# Side-chain swaps in a minibinder against YajD

The target is the putative HNH nuclease YajD from Bacillota.

Target sequence: MPGKPYRVCNHPGCSQLVKPPARYCAAHQQKEAERRRGQQRHYDRYARNKKAKAFYQSKEWKGPGGARQRALVRDNHICQECLRHGRLTKAVTVHHIKPLLEFWELRLELSNLESVCLPCHNRKGH

Starting minibinder sequence: SKARQKRVIKTLIEIMISSIRAGEETGPKDIKAFKAQQKEQERKYLELMKRFGVSPKMAAKLLELFSKGMDAVAKGKSASKYIKLLKQQ

Predicted complex (target, then binder):
């Protein structure tokens, strides 16, 4: 075909011919599209995790007078979930009632924070 | 039971120590607000001690040591003496 040479599909080991500007046969084009979508989902999850990690290391969260300490002081260092069940347990962390990344504007609001022990924290998820 | 009571007292001691140490780490600047917070904490601790069956004698002792530890923090002094005494109860 003059003026429009066919090329071999760029997927290693594939012998299918494709018409430029396509680089892949139909089957391998679908695989490449699926691979690109998977990479985007991975990068999105990575960015979310990085945002959360940066917040938990921030002065506004963990620093003196930060929201974590203000919640612990309000709650008298007592696990609030255990207290609701008649048990007296020392709190070791502070839980976001509404999830941190989904309710970012509430990240420092004491009404969205609750002091809990580690078992209760693990049961509530993150 | 005696075992349950000892566990409750140990837990209260750990909670009180955590509060004192948080005050030491923060180094309060507004002493009036800090003392108001301390008074509310002591009220809550007394309520909890009654609820969980701690004797009035033990409750008075724990609150005395807690109060002295918090007073040291308010003065910018170490509370280590009172933390040690709390641990010995």
């Amino acid at each position: 075909m003059p003026g429009k040479p066919y090329r071999v599909c760029n997927h290693p080991g594939c012998s299918q011919l494709v018409k430029p500007p396509a680089r892949y046969c139909a089957a391998h084009q679908q695989k490449e599209a699926e691979r690109r979508r998977g990479q985007q989902r991975h990068y999105d999850r990575y960015a979310r995790n990085k945002k959360a990690k940066a917040f938990y290391q921030s002065k506004e969260w963990k620093g003196p007078g930060g929201a974590r300490q203000r919640a612990l002081v309000r709650d008298n260092h007592i696990c609030q979930e255990c207290l609701r069940h008649g048990r007296l347990t020392k709190a070791v962390t502070v839980h976001h009632i509404k999830p941190l990344l989904e309710f970012w504007e509430l990240r420092l609001e004491l009404s969205n924070l609750e002091s809990v022990c580690l078992p209760c924290h693990n049961r509530k998820g993150h | 039971s005696k075992a349950r009571q000892k566990r409750v007292i140990k837990t209260l001691i750990e909670i009180m120590i955590s509060s004192i140490r948080a005050g030491e780490e923060t180094g309060p600047k507004d002493i009036k607000a800090f003392k108001a917070q301390q008074k509310e904490q002591e009220r809550k601790y007394l309520e909890l001690m009654k609820r969980f069956g701690v004797s009035p004698k033990m409750a008075a002792k724990l609150l005395e040591l807690f109060s002295k530890g918090m007073d040291a923090v308010a003065k910018g002094k170490s509370a280590s003496k009172y933390i040690k005494l709390l641990k010995q109860q």

All structures and binding changes here are computational predictions, and none has been confirmed by measurement.

## 1. Leu48 to Trp

The starting design serves as the current lead. Its Leu48, on helix 2, rests against target Leu88. The swap to Trp is flagged for a predicted loss of affinity.

The indole lies against target Asn76 and Ile78 instead, and binder Gln37 loses its contact with target Val73. A large, rigid ring may be hard to fit here without disturbing the rest of helix 2.

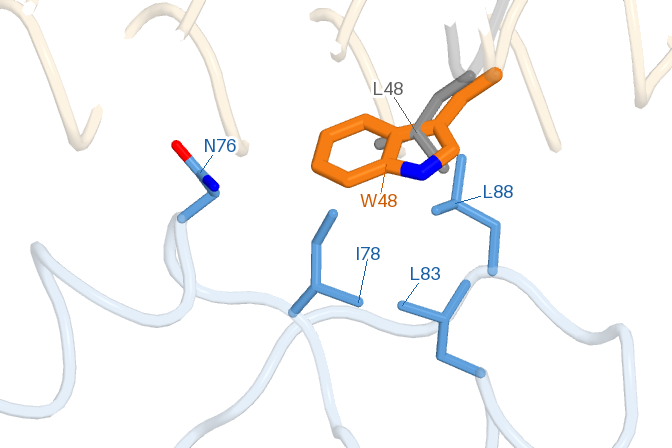
Leu48 to Trp, with the old side chain in gray, the new one in orange, and target Asn76, Ile78, Leu83 and Leu88 in blue. Only one of the repeated predictions is pictured each time, with dashes for its possible hydrogen bonds; the discussion ignores those that don't recur across predictions.

## 2. Arg4 to Lys

Binder Arg4, early in helix 1, only grazes target Gly86. When the swap to Lys is modeled, the complex is essentially unaffected, and Arg stays.

Lys4 makes no lasting target contact. Elsewhere, binder Ile15 meets target His77 and binder Tyr45 meets target Asn76, with no evident benefit. Exchanging one positive side chain for another probably matters little this far out.

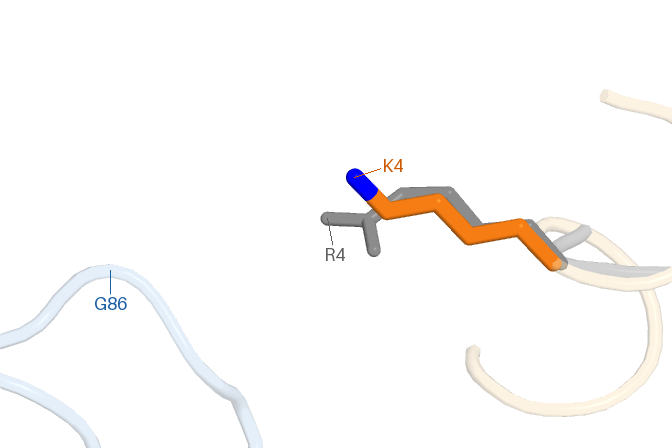
Arg4 to Lys, shown with target Gly86.

## 3. Gln37 to Val

On binder helix 2, Gln37 lies against target Val73. The computed verdict on swapping it to Val is neutral, so the current lead stands.

The shorter Val37 just brushes target Val73. Since loosening this contact costs so little, it is probably a minor part of the interface.

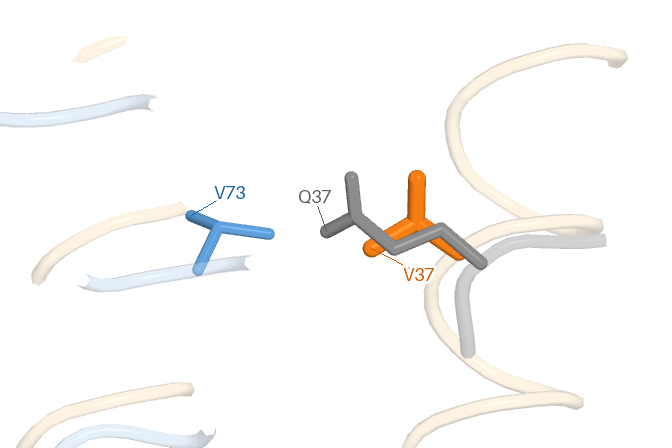
Gln37 to Val, shown with target Val73.

## 4. Arg51 to Lys

Binder Arg51, on helix 2, donates a hydrogen bond to the backbone of target Leu83. The swap to Lys is flagged as making little difference to predicted affinity and is not kept.

Lys51 retains the charge but loses the bond, leaving a faint contact with target Leu83. The bond may be worth little because water can also satisfy an accessible backbone carbonyl.

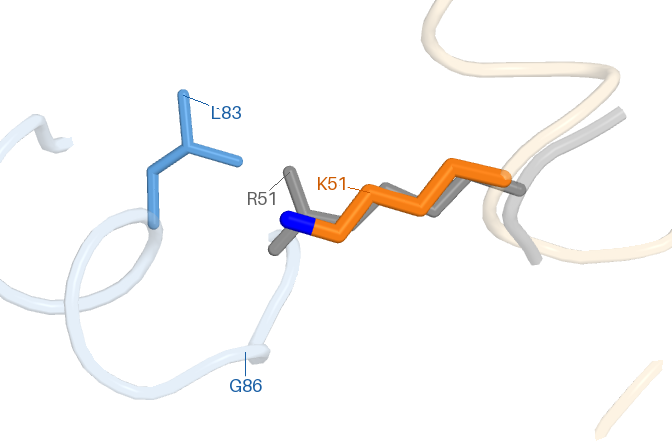
Arg51 to Lys, shown with target Leu83 and Gly86.

## 5. Met70 to Gln

Met70 sits on binder helix 3 and has no consistent contact with the target. When Gln is modeled in its place, the complex is about as stable as before, and Met stays.

Gln70 does not engage the target either, which likely explains the result. The contacts of binder Ile15 with target His77 and binder Tyr45 with target Asn76 appear again, still without an advantage.

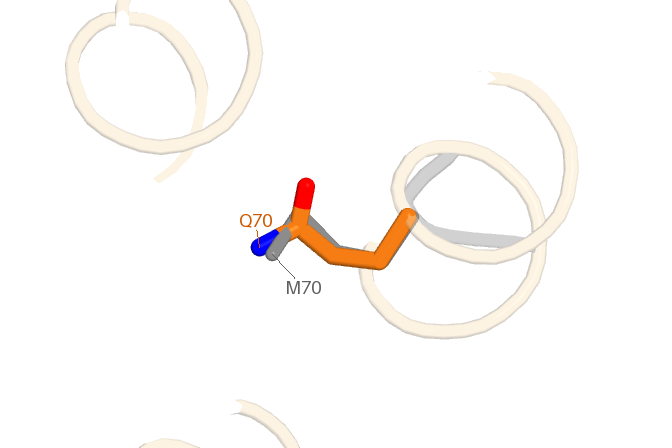
Met70 to Gln, with no target residue near enough to be drawn.

## 6. Gln41 to Leu

Binder Gln41, on helix 2, lightly touches target Val73 and Asn76. For the swap to Leu, the computed verdict is a loss, and Gln stays.

Leu41 settles against target Asn76, while binder Gln37 parts from target Val73. Leucine offers no hydrogen-bonding group to the polar asparagine beside it, which may make it a poorer neighbor than glutamine.

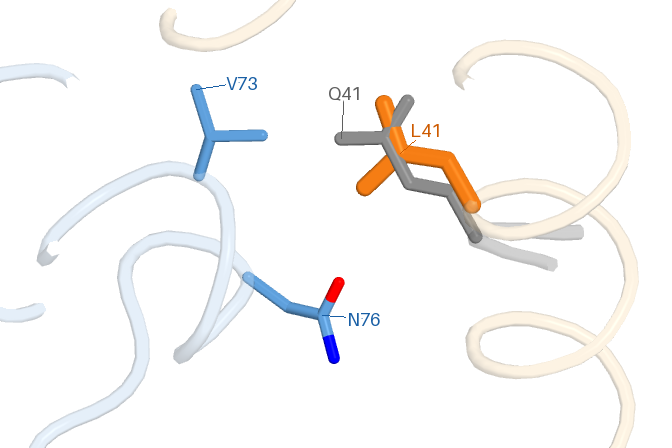
Gln41 to Leu, shown with target Val73 and Asn76.

## 7. Ser18 to Asn

Ser18, on binder helix 1, sits against target His77 and hydrogen-bonds to target Lys90. The swap to Asn is flagged for weaker predicted binding and is set aside.

Asn18 gives up both interactions and only skims target Lys90. Both side chains are polar, so geometry is the likelier problem: the amide, on its short stem, seems unable to line up with these partners.

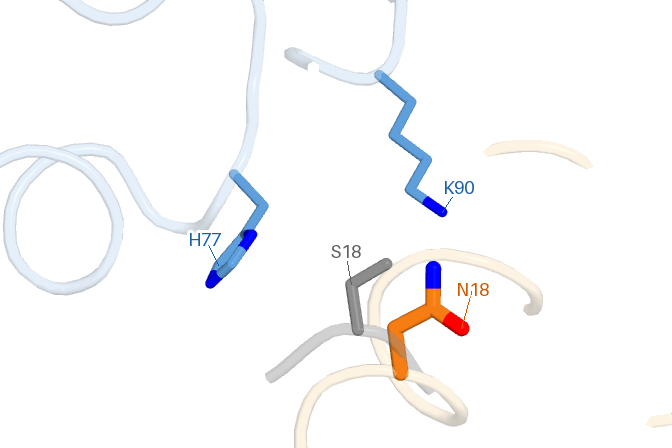
Ser18 to Asn, shown with target His77 and Lys90.

## 8. Phe52 to His

Binder Phe52, on helix 2, nestles among target Leu83, Gly86, Arg87 and Leu88. When the swap to His is modeled, the complex is strongly destabilized, so Phe stays.

This variant cannot be placed reliably on the target, and its new contacts are unknown. A reasonable inference is that the patch between the two target leucines needs a nonpolar cover, which the smaller, more polar imidazole fails to provide.

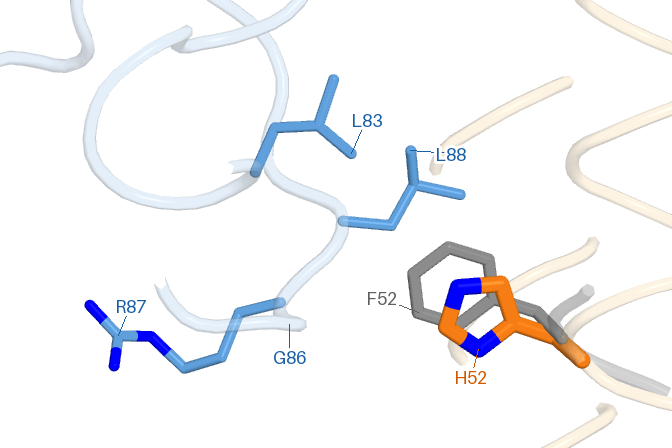
Phe52 to His, with the variant overlaid on the current lead's pose beside target Leu83, Gly86, Arg87 and Leu88.

## 9. Leu12 to Phe

Leu12, on binder helix 1, leans on target Leu88. The computed verdict on swapping it to Phe is a large gain, and this variant becomes the current lead.

Phe12 has the same partner, target Leu88. Binder Ile15 now reaches target His77, and binder Gln41 rests against target Asn76 and hydrogen-bonds to it through its own backbone. Binder Thr11 loses contact with target Thr89. The larger ring may help seat both helices, although the contacts alone do not explain the size of the gain.

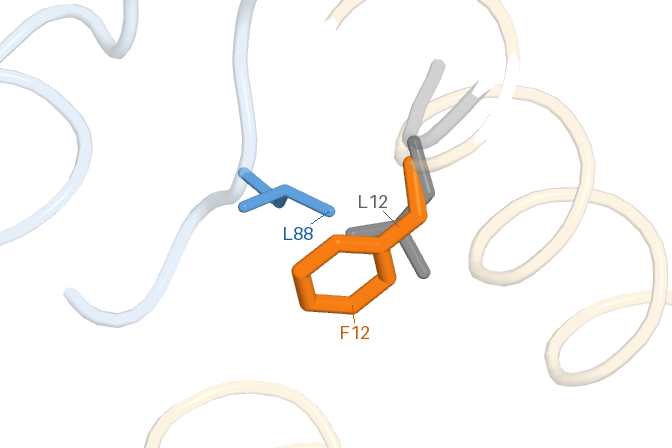
Leu12 to Phe, shown with target Leu88.

## 10. Ser19 to Leu

In the current lead, which now carries Phe12, Ser19 on helix 1 makes glancing contact with target His77. The swap to Leu is flagged as leaving predicted affinity about the same and is not kept.

Leu19 fits against target Asn76 and His77. Covering polar groups with hydrocarbon may cost about as much as the added packing returns.

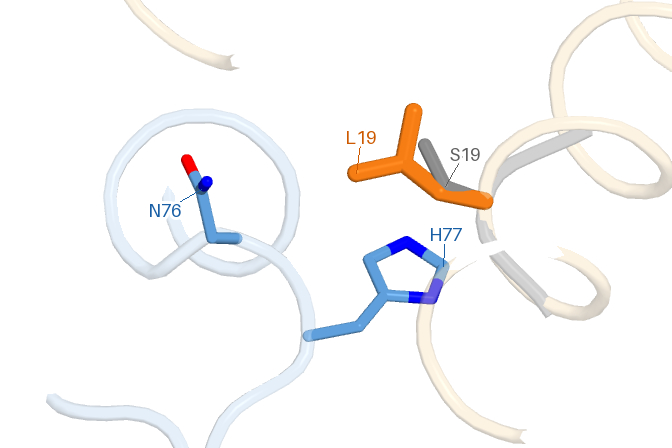
Ser19 to Leu, shown with target Asn76 and His77.

## 11. Ser18 to Gln

Binder Ser18 has only slight contact with target His77 and Lys90 in the current lead. When Gln is modeled here, the stability of the complex hardly changes, and Ser stays.

Gln18 lies against both target residues and hydrogen-bonds to His77 and to the backbone of target Ala91. Its extra methylene may give it the reach that Asn lacks, though the two swaps start from different leads. The new bonds perhaps only repay the cost of dehydrating and ordering a flexible side chain.

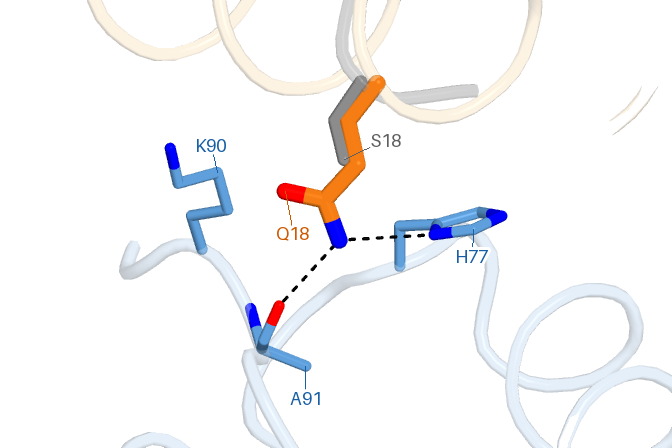
Ser18 to Gln, shown with target His77, Lys90 and Ala91.

## 12. Thr11 to Asp

Thr11, on binder helix 1, contacts target Leu88. The computed verdict on the swap to Asp is neutral, leaving the current lead in place.

Asp11 maintains that contact, and binder Ser18 settles against target Lys90. The carboxylate forms no salt bridge, and it may be tolerated because it stays partly in water.

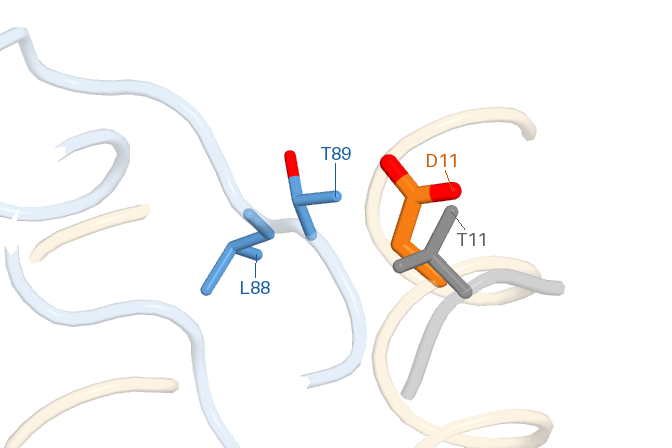
Thr11 to Asp, shown with target Leu88 and Thr89.

## 13. Ala22 to Arg

Binder Ala22, farther along helix 1, just reaches target Gln69 and His77. The swap to Arg is flagged for a large loss of predicted affinity and is dropped.

Arg22 presses against both target residues and hydrogen-bonds to Gln69, but it also brings its positive charge close to target Arg68. Binder Gln41 loses its packing and hydrogen bond with target Asn76, and binder Tyr45 loses its bond to that residue's backbone. Repulsion, added bulk or both probably unsettle the interface well beyond the swap.

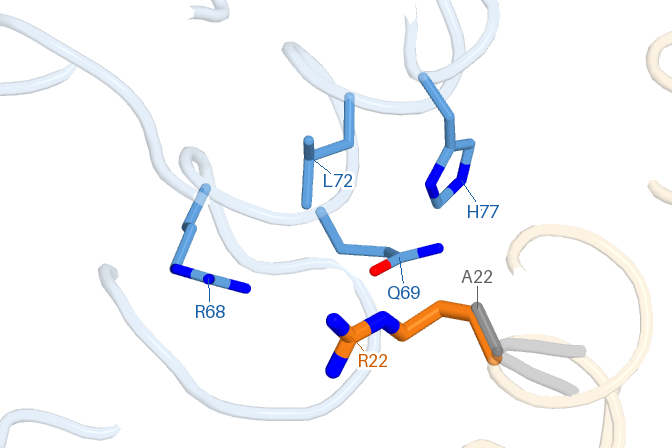
Ala22 to Arg, shown with target Arg68, Gln69, Leu72 and His77.

## 14. Ile15 to Ala

Ile15, in the middle of binder helix 1, touches target His77, Ile78, Leu88 and Lys90. The computed verdict on swapping it to Ala is a gain. This variant, carrying Phe12 and Ala15, becomes the current lead.

Ala15 keeps only target His77 as a partner. However, binder Val8 now meets target Leu88, and binder Thr11 adds target Thr89 and Lys90. The smaller side chain may let the helix lie closer to this target loop, and alanine's strong preference for helices could also help.

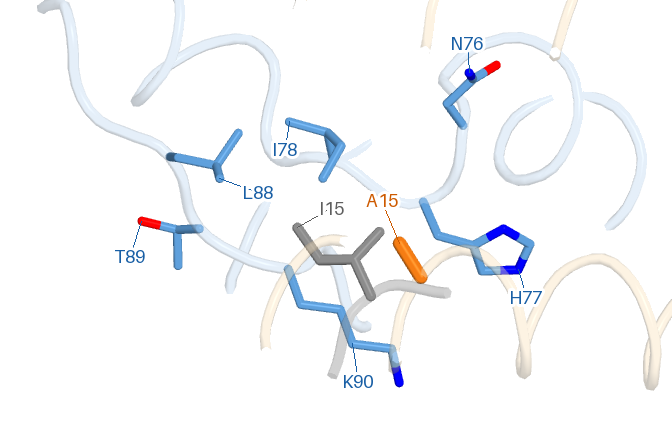
Ile15 to Ala, shown with target Asn76, His77, Ile78, Leu88, Thr89 and Lys90.

## 15. Val8 to Trp

Binder Val8, on helix 1, rests on target Leu88. The swap to Trp is flagged for lower predicted affinity, so Val stays.

Trp8 still touches target Leu88, but the binder shifts. Binder Ala15 meets target Ile78, binder Met16 meets target Asn76, and binder Ser19 hydrogen-bonds to the backbone of target Val73. In exchange, binder Thr11 leaves target Thr89 and Lys90, and binder Glu14 also leaves that lysine. The bulky ring seems to push helix 1 into a less favorable position.

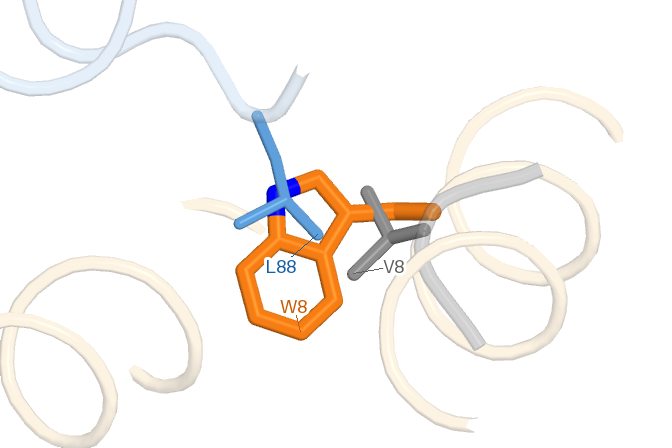
Val8 to Trp, shown with target Leu88.

## 16. Phe12 to Tyr

Binder Phe12 lies against target Leu88, and the swap to Tyr adds a hydroxyl to its ring. It is flagged as roughly neutral for predicted affinity, and Phe stays.

Tyr12 has no persistent target contact, and the binder moves. Its Ala15 and Met16 meet target Ile78 and Asn76, respectively, and its Ser19 bonds to the backbone of that asparagine. Binder Val8, Glu14 and Thr26 lose their respective target partners Leu88, Lys90 and Gln69. These changes may balance out, which suggests that an aromatic residue here need not act through direct contact.

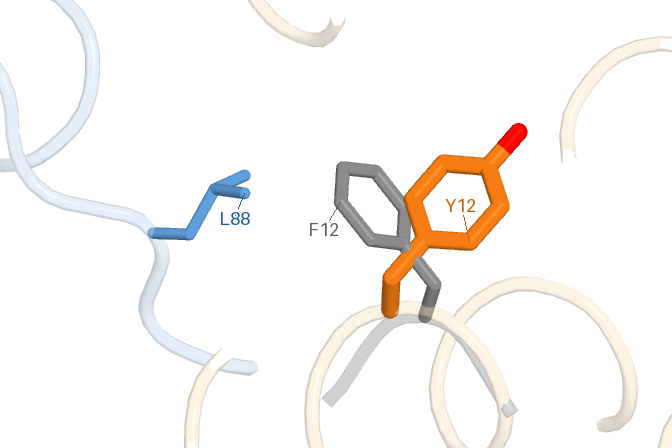
Phe12 to Tyr, shown with target Leu88.

## 17. Leu48 to Met

In the current lead, Leu48 on helix 2 contacts target Leu83. When the swap to Met is modeled, the complex is about equally stable, and Leu stays.

Met48 keeps that contact and extends to target Asn76 and Ile78. Trp reaches the same pair in the starting design yet fares worse, so this position may accommodate a flexible nonpolar chain more easily than a broad ring.

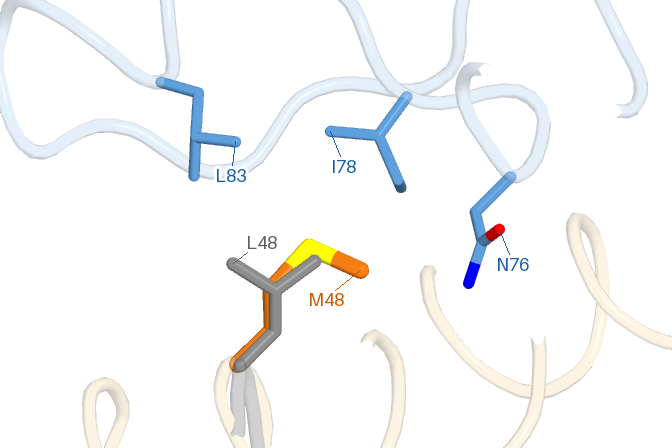
Leu48 to Met, shown with target Asn76, Ile78 and Leu83.

## The best design and what YajD wants from a binder

The best design is variant 14, which combines Leu12 to Phe with Ile15 to Ala. It is predicted to bind far better than the starting design, and its interface is modeled with confidence.

Final sequence: SKARQKRVIKTFIEAMISSIRAGEETGPKDIKAFKAQQKEQERKYLELMKRFGVSPKMAAKLLELFSKGMDAVAKGKSASKYIKLLKQQ

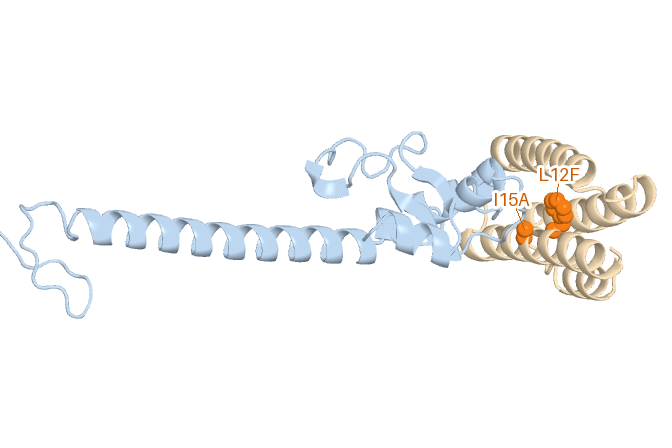
The whole final complex, with the target in pale blue, the binder in pale orange, and the side chains that differ from the start as orange spheres.

The predictions favor nonpolar cover for target Leu83 and Leu88. Binder Phe52 spans both and appears to be an anchor, supported by Leu48 at the first leucine and by Val8, Thr11 and Phe12 at the second. Binder position 12 does best with an aromatic ring, either Phe or Tyr, while position 48 accepts Leu or Met.

Where helix 1 passes target Gln69, His77 and Lys90, the predictions favor small side chains at binder positions 15 and 22, and Ser or Gln at 18. Near target Val73 and Asn76 they favor polar Gln at binder position 41, which joins binder Lys44 and Tyr45 in hydrogen-bonding to the target backbone. Binder Glu25 and Thr26 also bond to target Gln69, though no variant tests positions 25, 26, 44 or 45.

In the binder, the predictions argue most strongly against His at 52 and against Arg at 22, where it nears target Arg68. They also disfavor Trp at 8 or 48, Leu at 41 and Asn at 18. Extra contacts alone often bring no predicted benefit, and the favored side chains seem to be those that let both helices sit well on the target together.